Engineer: What is the target, and where does the nanobody sit on it?

Target sequence: MKYLATFYTHFDATKYHKYIRKKGAMASLKPMPRKLSSSCGSCVVFTMAGELPLEELLTADVERLYQVDGDDYLLLGENE

Starting nanobody: EVQLVESGGGLVQAGGSLRLSCVASGITLGNGLLAWYRQPPGNERDWVATIQSGKPKYADSVKGRFTVSRDNAKNTLYLQMNSLEPEDTATYYCWDNRYNIWGQGTLVTVSS

Predicted complex (target, then binder):
Amino acid sequence: MKYLATFYTHFDATKYHKYIRKKGAMASLKPMPRKLSSSCGSCVVFTMAGELPLEELLTADVERLYQVDGDDYLLLGENE
Amino acid sequence: EVQLVESGGGLVQAGGSLRLSCVASGITLGNGLLAWYRQPPGNERDWVATIQSGKPKYADSVKGRFTVSRDNAKNTLYLQMNSLEPEDTATYYCWDNRYNIWGQGTLVTVSS
């Protein structure tokens, strides 16, 4: 499963990058894709071998969580 | 064969209510991650709601009006839509994350 998380701030993105890697993800901090917009210009793209509960992926610091399939982004949830 | 089938759409006046159903066959919905999306005529598909094991998540545009729920005994995902507005007019799709499968959709038309 490939995911993309967006954040309110770059600091939150760097914090989540560390967090999700500790959960066993292969993760990269990347610029936002042109198809998407967010509060900051950085996102975390990551892959997981198994399925984790949504509340472990969509933590309070995440703005939006997407599933990634090639060039398509499927929104799974968002925080306000 | 793995299938999701949406039903319950139709024509309703603004302020009305509808309940959509999504019946799964060939799989058990269980505690899997499930979601509702909608595609307004001539527009892109929008996220509506997601449910798994915790508290459901909703798009801001439907909060307080829509409720997503799951009945595992009937292998069915529901979307209760209250206080419908013309802007809710769309084809509604259910989606199962584990199998990456979609239903064929059910049309909801909200008239003034």
């Amino acid at each position: 499963m490939k995911y993309l998380a967006t954040f309110y701030t770059h600091f939150d993105a760097t914090k989540y990058h560390k967090y999700i890697r500790k959960k066993g993800a292969m993760a990269s901090l990347k610029p936002m894709p042109r198809k998407l917009s967010s509060s900051c210009g950085s996102c975390v793209v990551f892959t997981m071998a198994g399925e984790l509960p949504l509340e472990e992926l969509l933590t309070a610091d995440v703005e939006r969580l997407y599933q990634v399939d090639g060039d398509d982004y499927l929104l799974l949830g968002e925080n306000e | 064969e793995v299938q999701l089938v949406e039903s319950g759409g139709g024509l309703v006046q603004a302020g009305g209510s509808l309940r959509l159903s999504c019946v799964a066959s060939g799989i058990t919905l269980g505690n899997g991650l499930l979601a509702w999306y909608r595609q307004p005529p001539g527009n892109e598909r929008d996220w509506v709601a997601t449910i798994q094991s915790g508290k459901p998540k909703y798009a801001d545009s439907v909060k307080g009006r829509f409720t997503v729920s799951r009945d595992n005994a009937k292998n069915t995902l529901y979307l209760q839509m209250n206080s419908l507005e013309p802007e809710d007019t769309a084809t509604y799709y259910c989606w199962d994350n584990r199998y990456n499968i979609w239903g064929q959709g059910t049309l909801v038309t909200v008239s003034s």

Analyst: The target is a putative Se/S carrier protein-like domain-containing protein, or possibly one domain of it. The site centres on a leucine-rich strand, target Leu74 to Glu78, and a nearby helix bearing Leu54. Every structure and effect here is predicted, and none comes from measurement. Numbering runs sequentially along each chain, without an antibody scheme. Each round alters the best binder so far, called the parent.

Engineer: The first swap is Asn97→Tyr in CDR3, where the asparagine hydrogen-bonds to target Gln67. What happens?

Analyst: Predicted binding is greatly reduced, so the parent stays. No reliable pose emerges; the rigid ring may be too bulky for this polar contact.

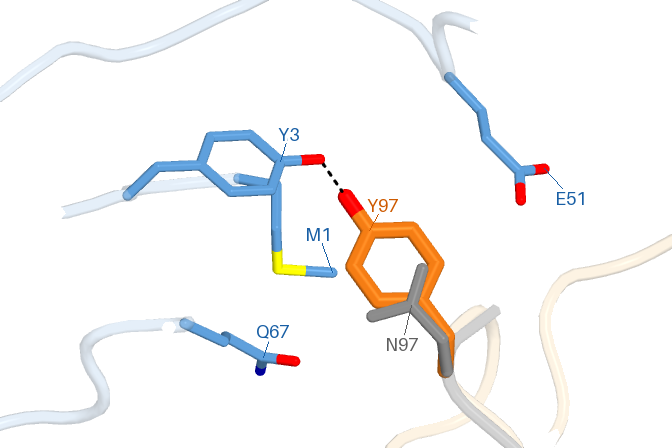
Asn97→Tyr near target Met1, Tyr3, Glu51 and Gln67, with the old side chain gray, the new one orange and target residues blue. In every panel, a dashed line is a polar contact in that particular model; some don't hold up in repeat predictions, and the text doesn't count them.

Engineer: What about Gly30→Ser, at a CDR1 position without lasting target contact?

Analyst: It ranks higher and becomes the parent. Serine makes no steady contact either, but binder Leu33 now meets target Leu76, the binder's Asn97 backbone hydrogen-bonds to target Gln67, and binder Asn100 to target Asp69. Being less flexible than glycine, serine may help settle the loops.

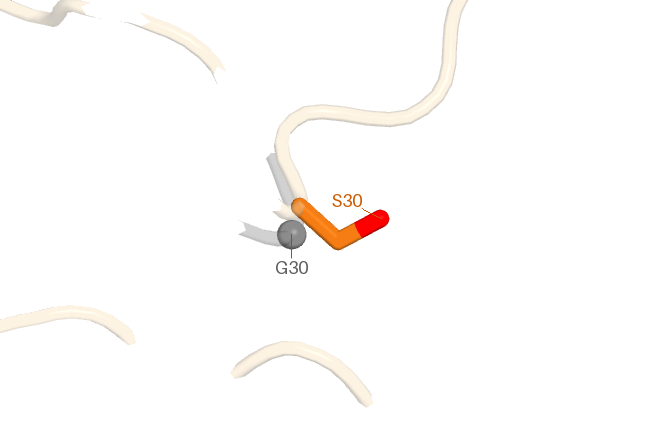
Gly30→Ser, with no target residue close enough to draw.

Engineer: And Asn100→Leu in CDR3, replacing that partner of target Asp69?

Analyst: Predicted binding is much weaker, and asparagine stays. The complex is uncertain, but leucine's side chain cannot hydrogen-bond and may suit these polar surroundings poorly.

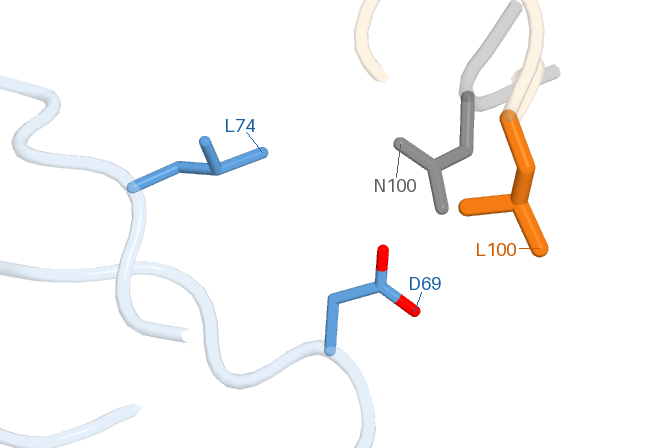
Asn100→Leu laid onto the parent's pose, beside target Asp69 and Leu74.

Engineer: Binder Thr50, in CDR2, hydrogen-bonds to the backbone of target Leu76. How does Thr50→Ile fare?

Analyst: It ranks far lower and is dropped, with no dependable placement. Isoleucine keeps threonine's branching but lacks its hydroxyl, suggesting that the bond to the strand matters.

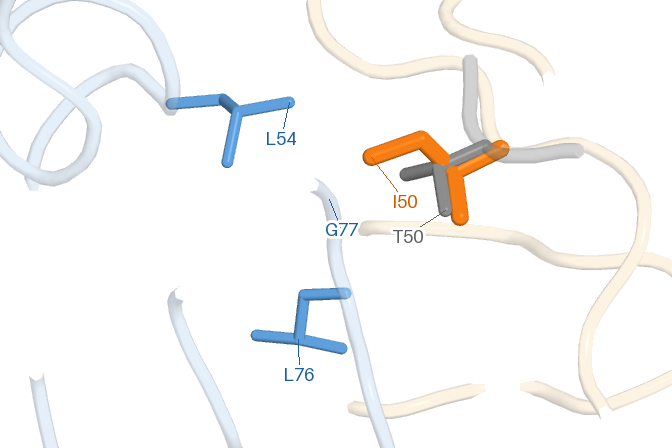
Thr50→Ile laid onto the parent's pose, near target Leu54, Leu76 and Gly77.

Engineer: Leu33→Ile changes a CDR1 residue resting against target Leu54 and Leu76. What follows?

Analyst: Predicted binding is improved, and the swap is kept. Isoleucine retains only the Leu76 contact, and the backbone bond from binder Asn97 to target Gln67 disappears. These contacts do not explain the gain.

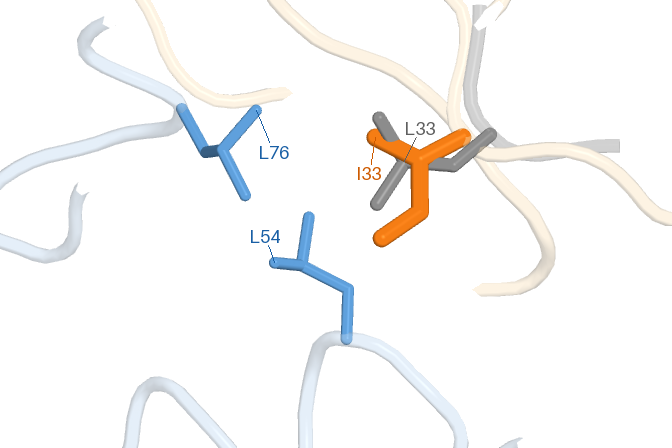
Leu33→Ile beside target Leu54 and Leu76.

Engineer: What does Lys55→Phe do in CDR2, where the lysine has no consistent partner?

Analyst: Predicted binding is essentially unchanged, so lysine remains. The ring lies against target Leu54 and Glu55, and binder Asn97 regains its backbone bond, without evident benefit.

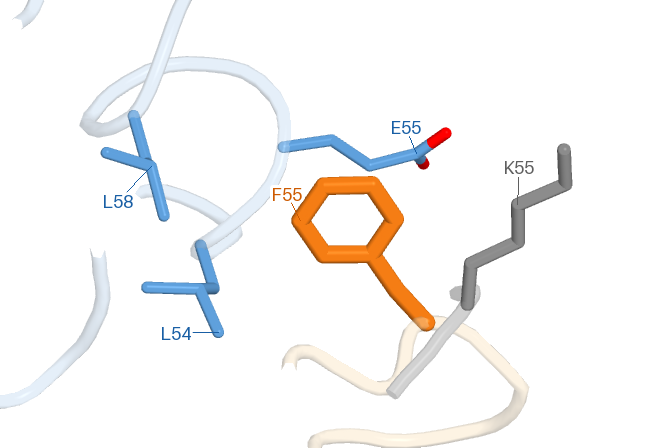
Lys55→Phe near target Leu54, Glu55 and Leu58.

Engineer: This round combines Ile33→Leu, Pro56→Ile and Asn97→Arg. Binder Ile33 touches target Leu76, Pro56 in CDR2 has no steady contact, and Asn97 leans on and hydrogen-bonds to target Gln67. The result?

Analyst: The trio ranks far lower and is discarded. The arginine touches target Met1 and Gln67 and forms a salt bridge with Glu51, the leucine meets target Leu54, and the new isoleucine finds no partner. Binder Lys55 also pairs with target Glu55, but binder Thr50 loses its packing against target Leu76, and binder Asn100 its hydrogen bond. No swap can be blamed individually.

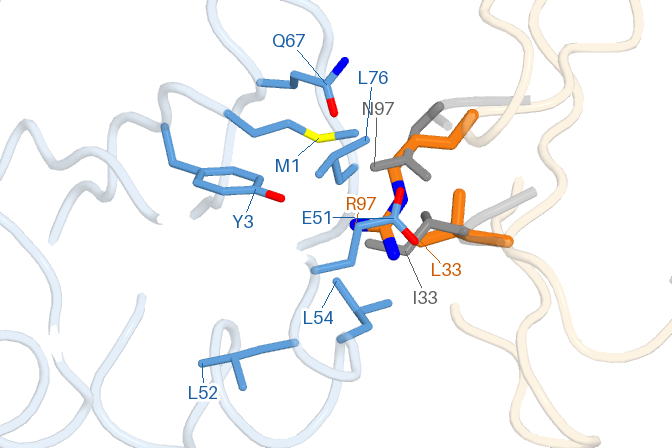
Asn97→Arg and Ile33→Leu among target residues including Met1, Glu51, Leu54, Gln67 and Leu76.

Engineer: And Thr50→Asp, where threonine both touches target Leu76 and bonds to its backbone?

Analyst: Predicted binding is sharply reduced, so threonine stays. No convincing pose appears. Burying a negative charge among the target's leucines is probably costly.

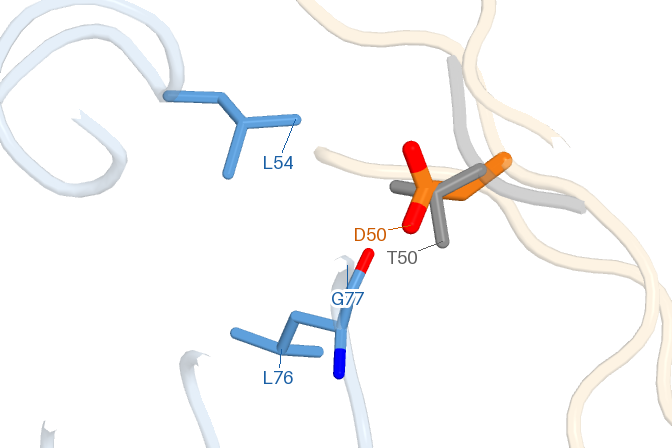
Thr50→Asp laid onto the parent's pose, near target Leu54, Leu76 and Gly77.

Engineer: Asn97→Gln lengthens the amide side chain that contacts target Gln67. How does it compare?

Analyst: Predicted binding is stronger, making this the parent. Glutamine hydrogen-bonds to target Tyr3 as well as Gln67 and rests on Met1. Binder Tyr37 gains contact with target Leu74, and binder Lys55 a salt bridge to target Glu55, while binder Ile33 and Asn100 let go of target Leu76 and Asp69, respectively. The extra reach probably lets a slim, neutral side chain serve both polar partners.

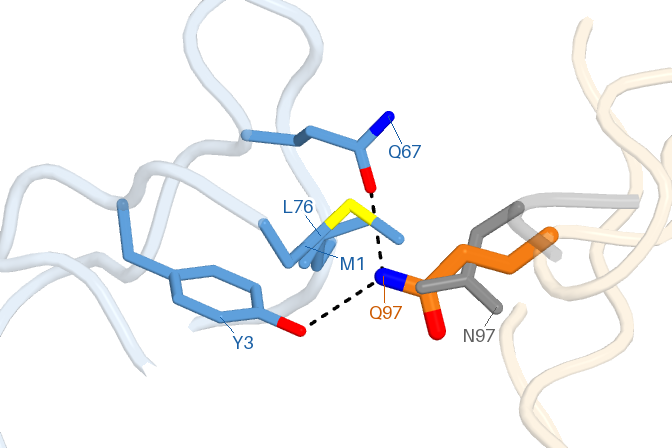
Asn97→Gln with target Met1, Tyr3, Gln67 and Leu76.

Engineer: What does Lys55→Phe do now that the lysine pairs with target Glu55?

Analyst: It ranks about level, and the parent stands. Phenylalanine still lies against Glu55 but cannot form the salt bridge, so that charge pair seems replaceable.

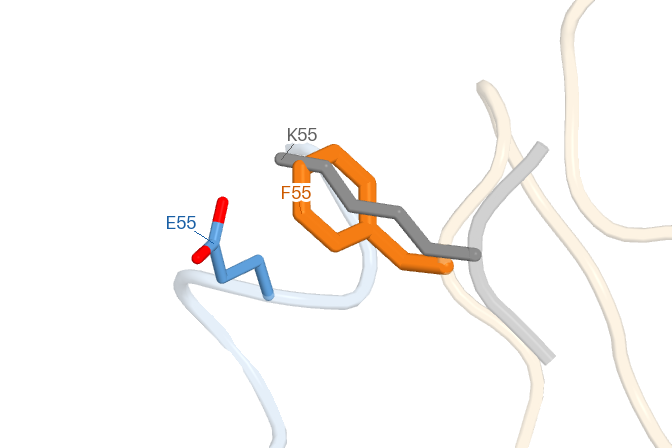
Lys55→Phe beside target Glu55.

Engineer: And Ile33→Leu, with the isoleucine currently against target Leu54?

Analyst: That ranks lower, so isoleucine is retained. Leucine reaches both target Leu54 and Leu76, and this broader contact leaves the decline unexplained.

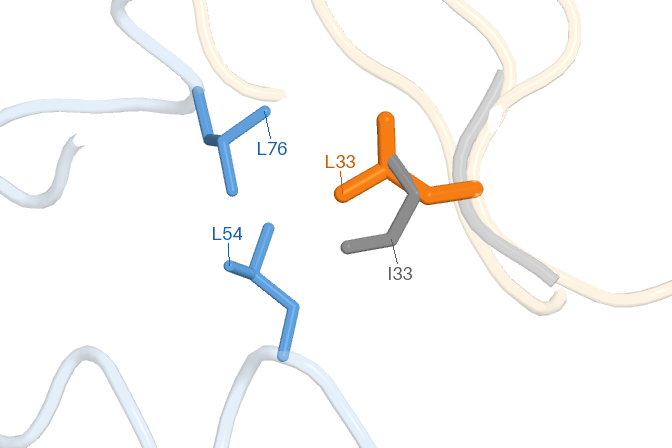
Ile33→Leu beside target Leu54 and Leu76.

Engineer: Binder Trp95 in CDR3 lies across target Gln67, Leu74 and Leu76. What comes of Trp95→Phe?

Analyst: Predicted binding is far weaker, and tryptophan stays. The variant cannot be placed reliably; the smaller ring probably covers too little of this largely hydrophobic patch.

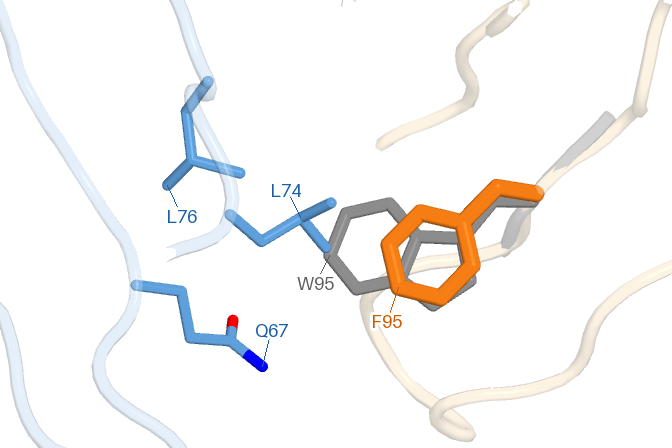
Trp95→Phe laid onto the parent's pose, against target Gln67, Leu74 and Leu76.

Engineer: Arg98→Lys alters a CDR3 residue salt-bridged to target Glu51. Does it matter?

Analyst: Predicted binding is about unchanged, and arginine remains. Lysine only grazes Glu51, so a nearby positive charge may be enough.

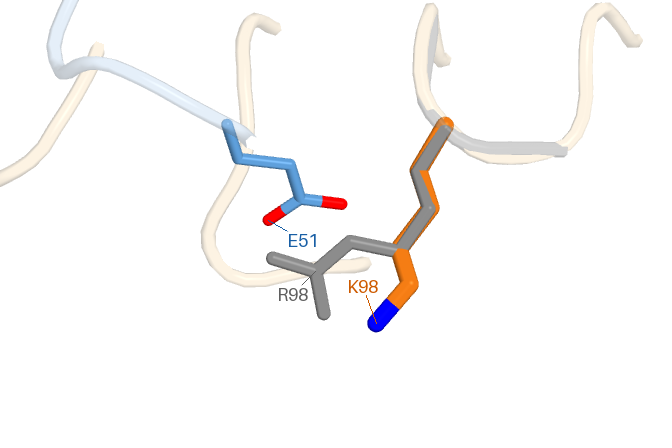
Arg98→Lys near target Glu51.

Engineer: What about Ile33→Val, Thr50→Asp and Ala59→Thr together? The isoleucine and threonine touch target Leu54, the threonine also bonds to target Leu76, and the CDR2 alanine just brushes target Glu78.

Analyst: The combination ranks far lower and is set aside, without a trustworthy pose. The aspartate could account for this, given its earlier result alone, but the other swaps cannot be judged separately.

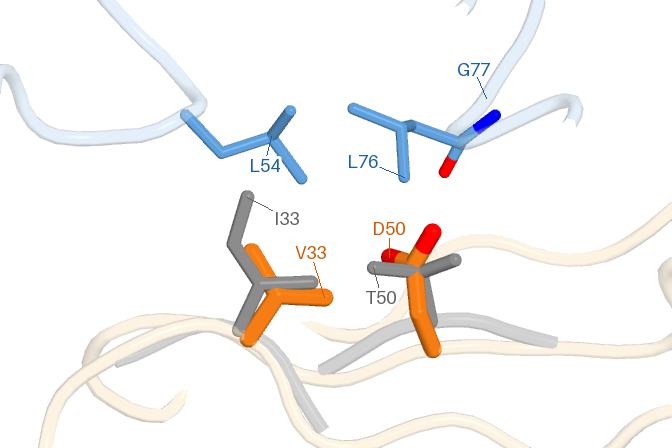
Thr50→Asp and Ile33→Val laid onto the parent's pose, near target Leu54, Leu76 and Gly77.

Engineer: And Asn31→Gly, Gly32→Asn and Lys55→Phe? Neither CDR1 residue holds a target contact, while the lysine pairs with target Glu55.

Analyst: Predicted binding is improved, and all three carry forward. The CDR1 positions still lack steady contacts, and phenylalanine rests on Glu55 without a salt bridge. Since Lys55→Phe alone is neutral, moving the glycine may help by reshaping CDR1, though this round does not isolate that effect.

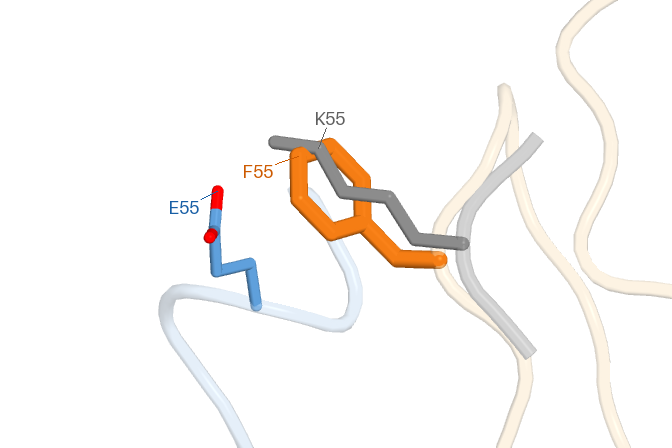
Lys55→Phe next to target Glu55.

Engineer: Next come Thr50→Ala, Phe55→Gln and Arg98→Thr. On the target, the original threonine engages Leu54 and Leu76, the phenylalanine Glu55, and the arginine Glu51. What happens?

Analyst: Predicted binding is greatly reduced, and none is kept. There is no credible pose to inspect. Losing the hydroxyl and the positive charge may both contribute, but their shares are unknown.

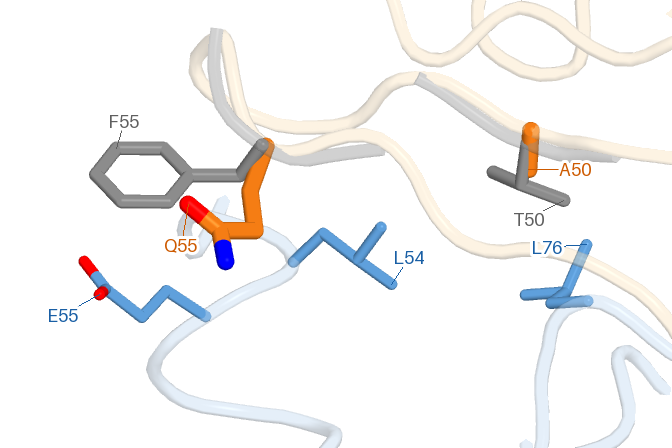
Thr50→Ala and Phe55→Gln laid onto the parent's pose, near target Leu54, Glu55 and Leu76.

Engineer: Binder Gln52 in CDR2 sits against target Leu54 and hydrogen-bonds to its backbone. How does Gln52→Leu do?

Analyst: It ranks much lower, leaving the parent in place. Its placement is uncertain. Leucine offers packing but no amide, so the bond to the target's backbone is probably important.

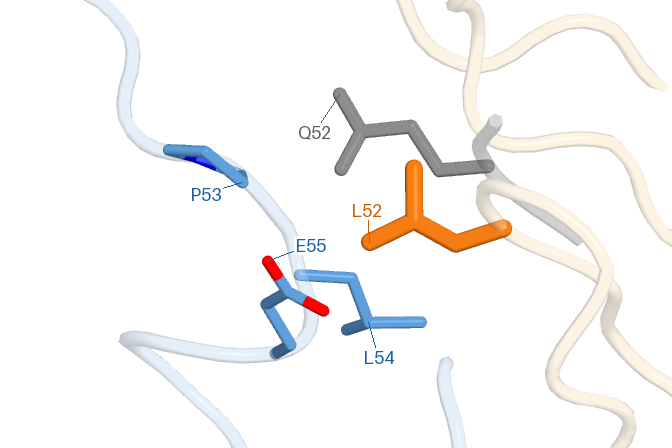
Gln52→Leu near target Pro53, Leu54 and Glu55.

Engineer: What does Ile33→Leu give in this parent, where isoleucine still touches target Leu54?

Analyst: Predicted binding is roughly unchanged, and isoleucine stays. Leucine again spans target Leu54 and Leu76. Its earlier penalty is absent, perhaps because the neighbouring CDR1 residues differ.

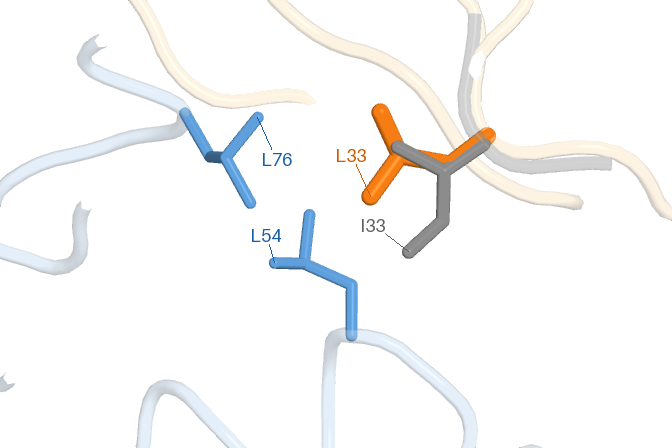
Ile33→Leu with target Leu54 and Leu76.

Engineer: And Arg98→Asn, at the salt bridge to target Glu51?

Analyst: Predicted binding is much weaker, so arginine is kept. No reliable complex results. Given that lysine is tolerated, asparagine probably lacks the necessary charge or reach.

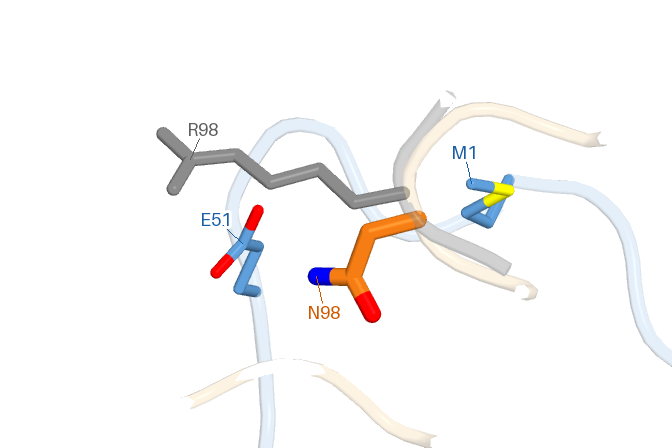
Arg98→Asn laid onto the parent's pose, near target Met1 and Glu51.

Engineer: Which design ranks highest overall?

Analyst: The one carrying Gly30→Ser, Asn31→Gly, Gly32→Asn, Leu33→Ile, Lys55→Phe and Asn97→Gln. It ranks far higher than the start, and its interface is predicted with confidence.

Its sequence: EVQLVESGGGLVQAGGSLRLSCVASGITLSGNILAWYRQPPGNERDWVATIQSGFPKYADSVKGRFTVSRDNAKNTLYLQMNSLEPEDTATYYCWDQRYNIWGQGTLVTVSS

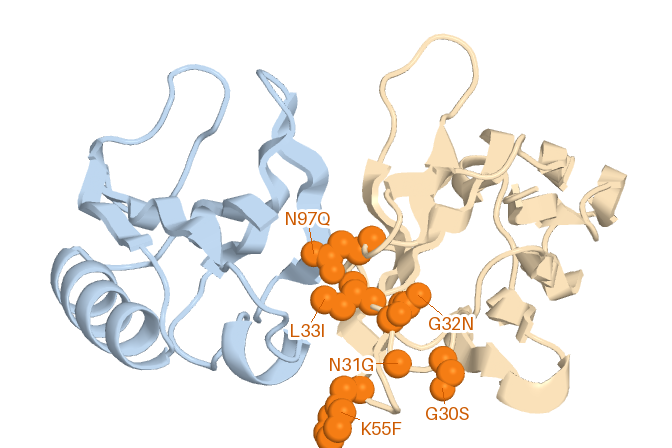
The whole final complex, with the target pale blue, the binder pale orange and side chains that differ from the start as orange spheres.

Engineer: What does this target want from a binder?

Analyst: The predictions favor large aromatics over the target's Leu74 to Glu78 strand, supplied by binder Trp95 and the framework residues Tyr37, Trp47 and Trp102, though only Trp95 is tested by a swap. They also favor neutral polar side chains that bond to the target's backbone: binder Thr50 to target Leu76, and binder Gln52 to target Leu54. In CDR3, they prefer glutamine at 97, reaching target Tyr3 and Gln67, and a long, positive side chain at 98, facing target Glu51.

Binder position 55 accepts lysine or phenylalanine, while isoleucine at 33 matches or beats leucine. CDR1 can matter even without direct contact, as Ser30 shows. The swaps to avoid in the binder, by these predictions, are isoleucine or aspartate at 50, leucine at 52 or 100, a smaller ring at 95, tyrosine at 97 and a short, neutral side chain at 98.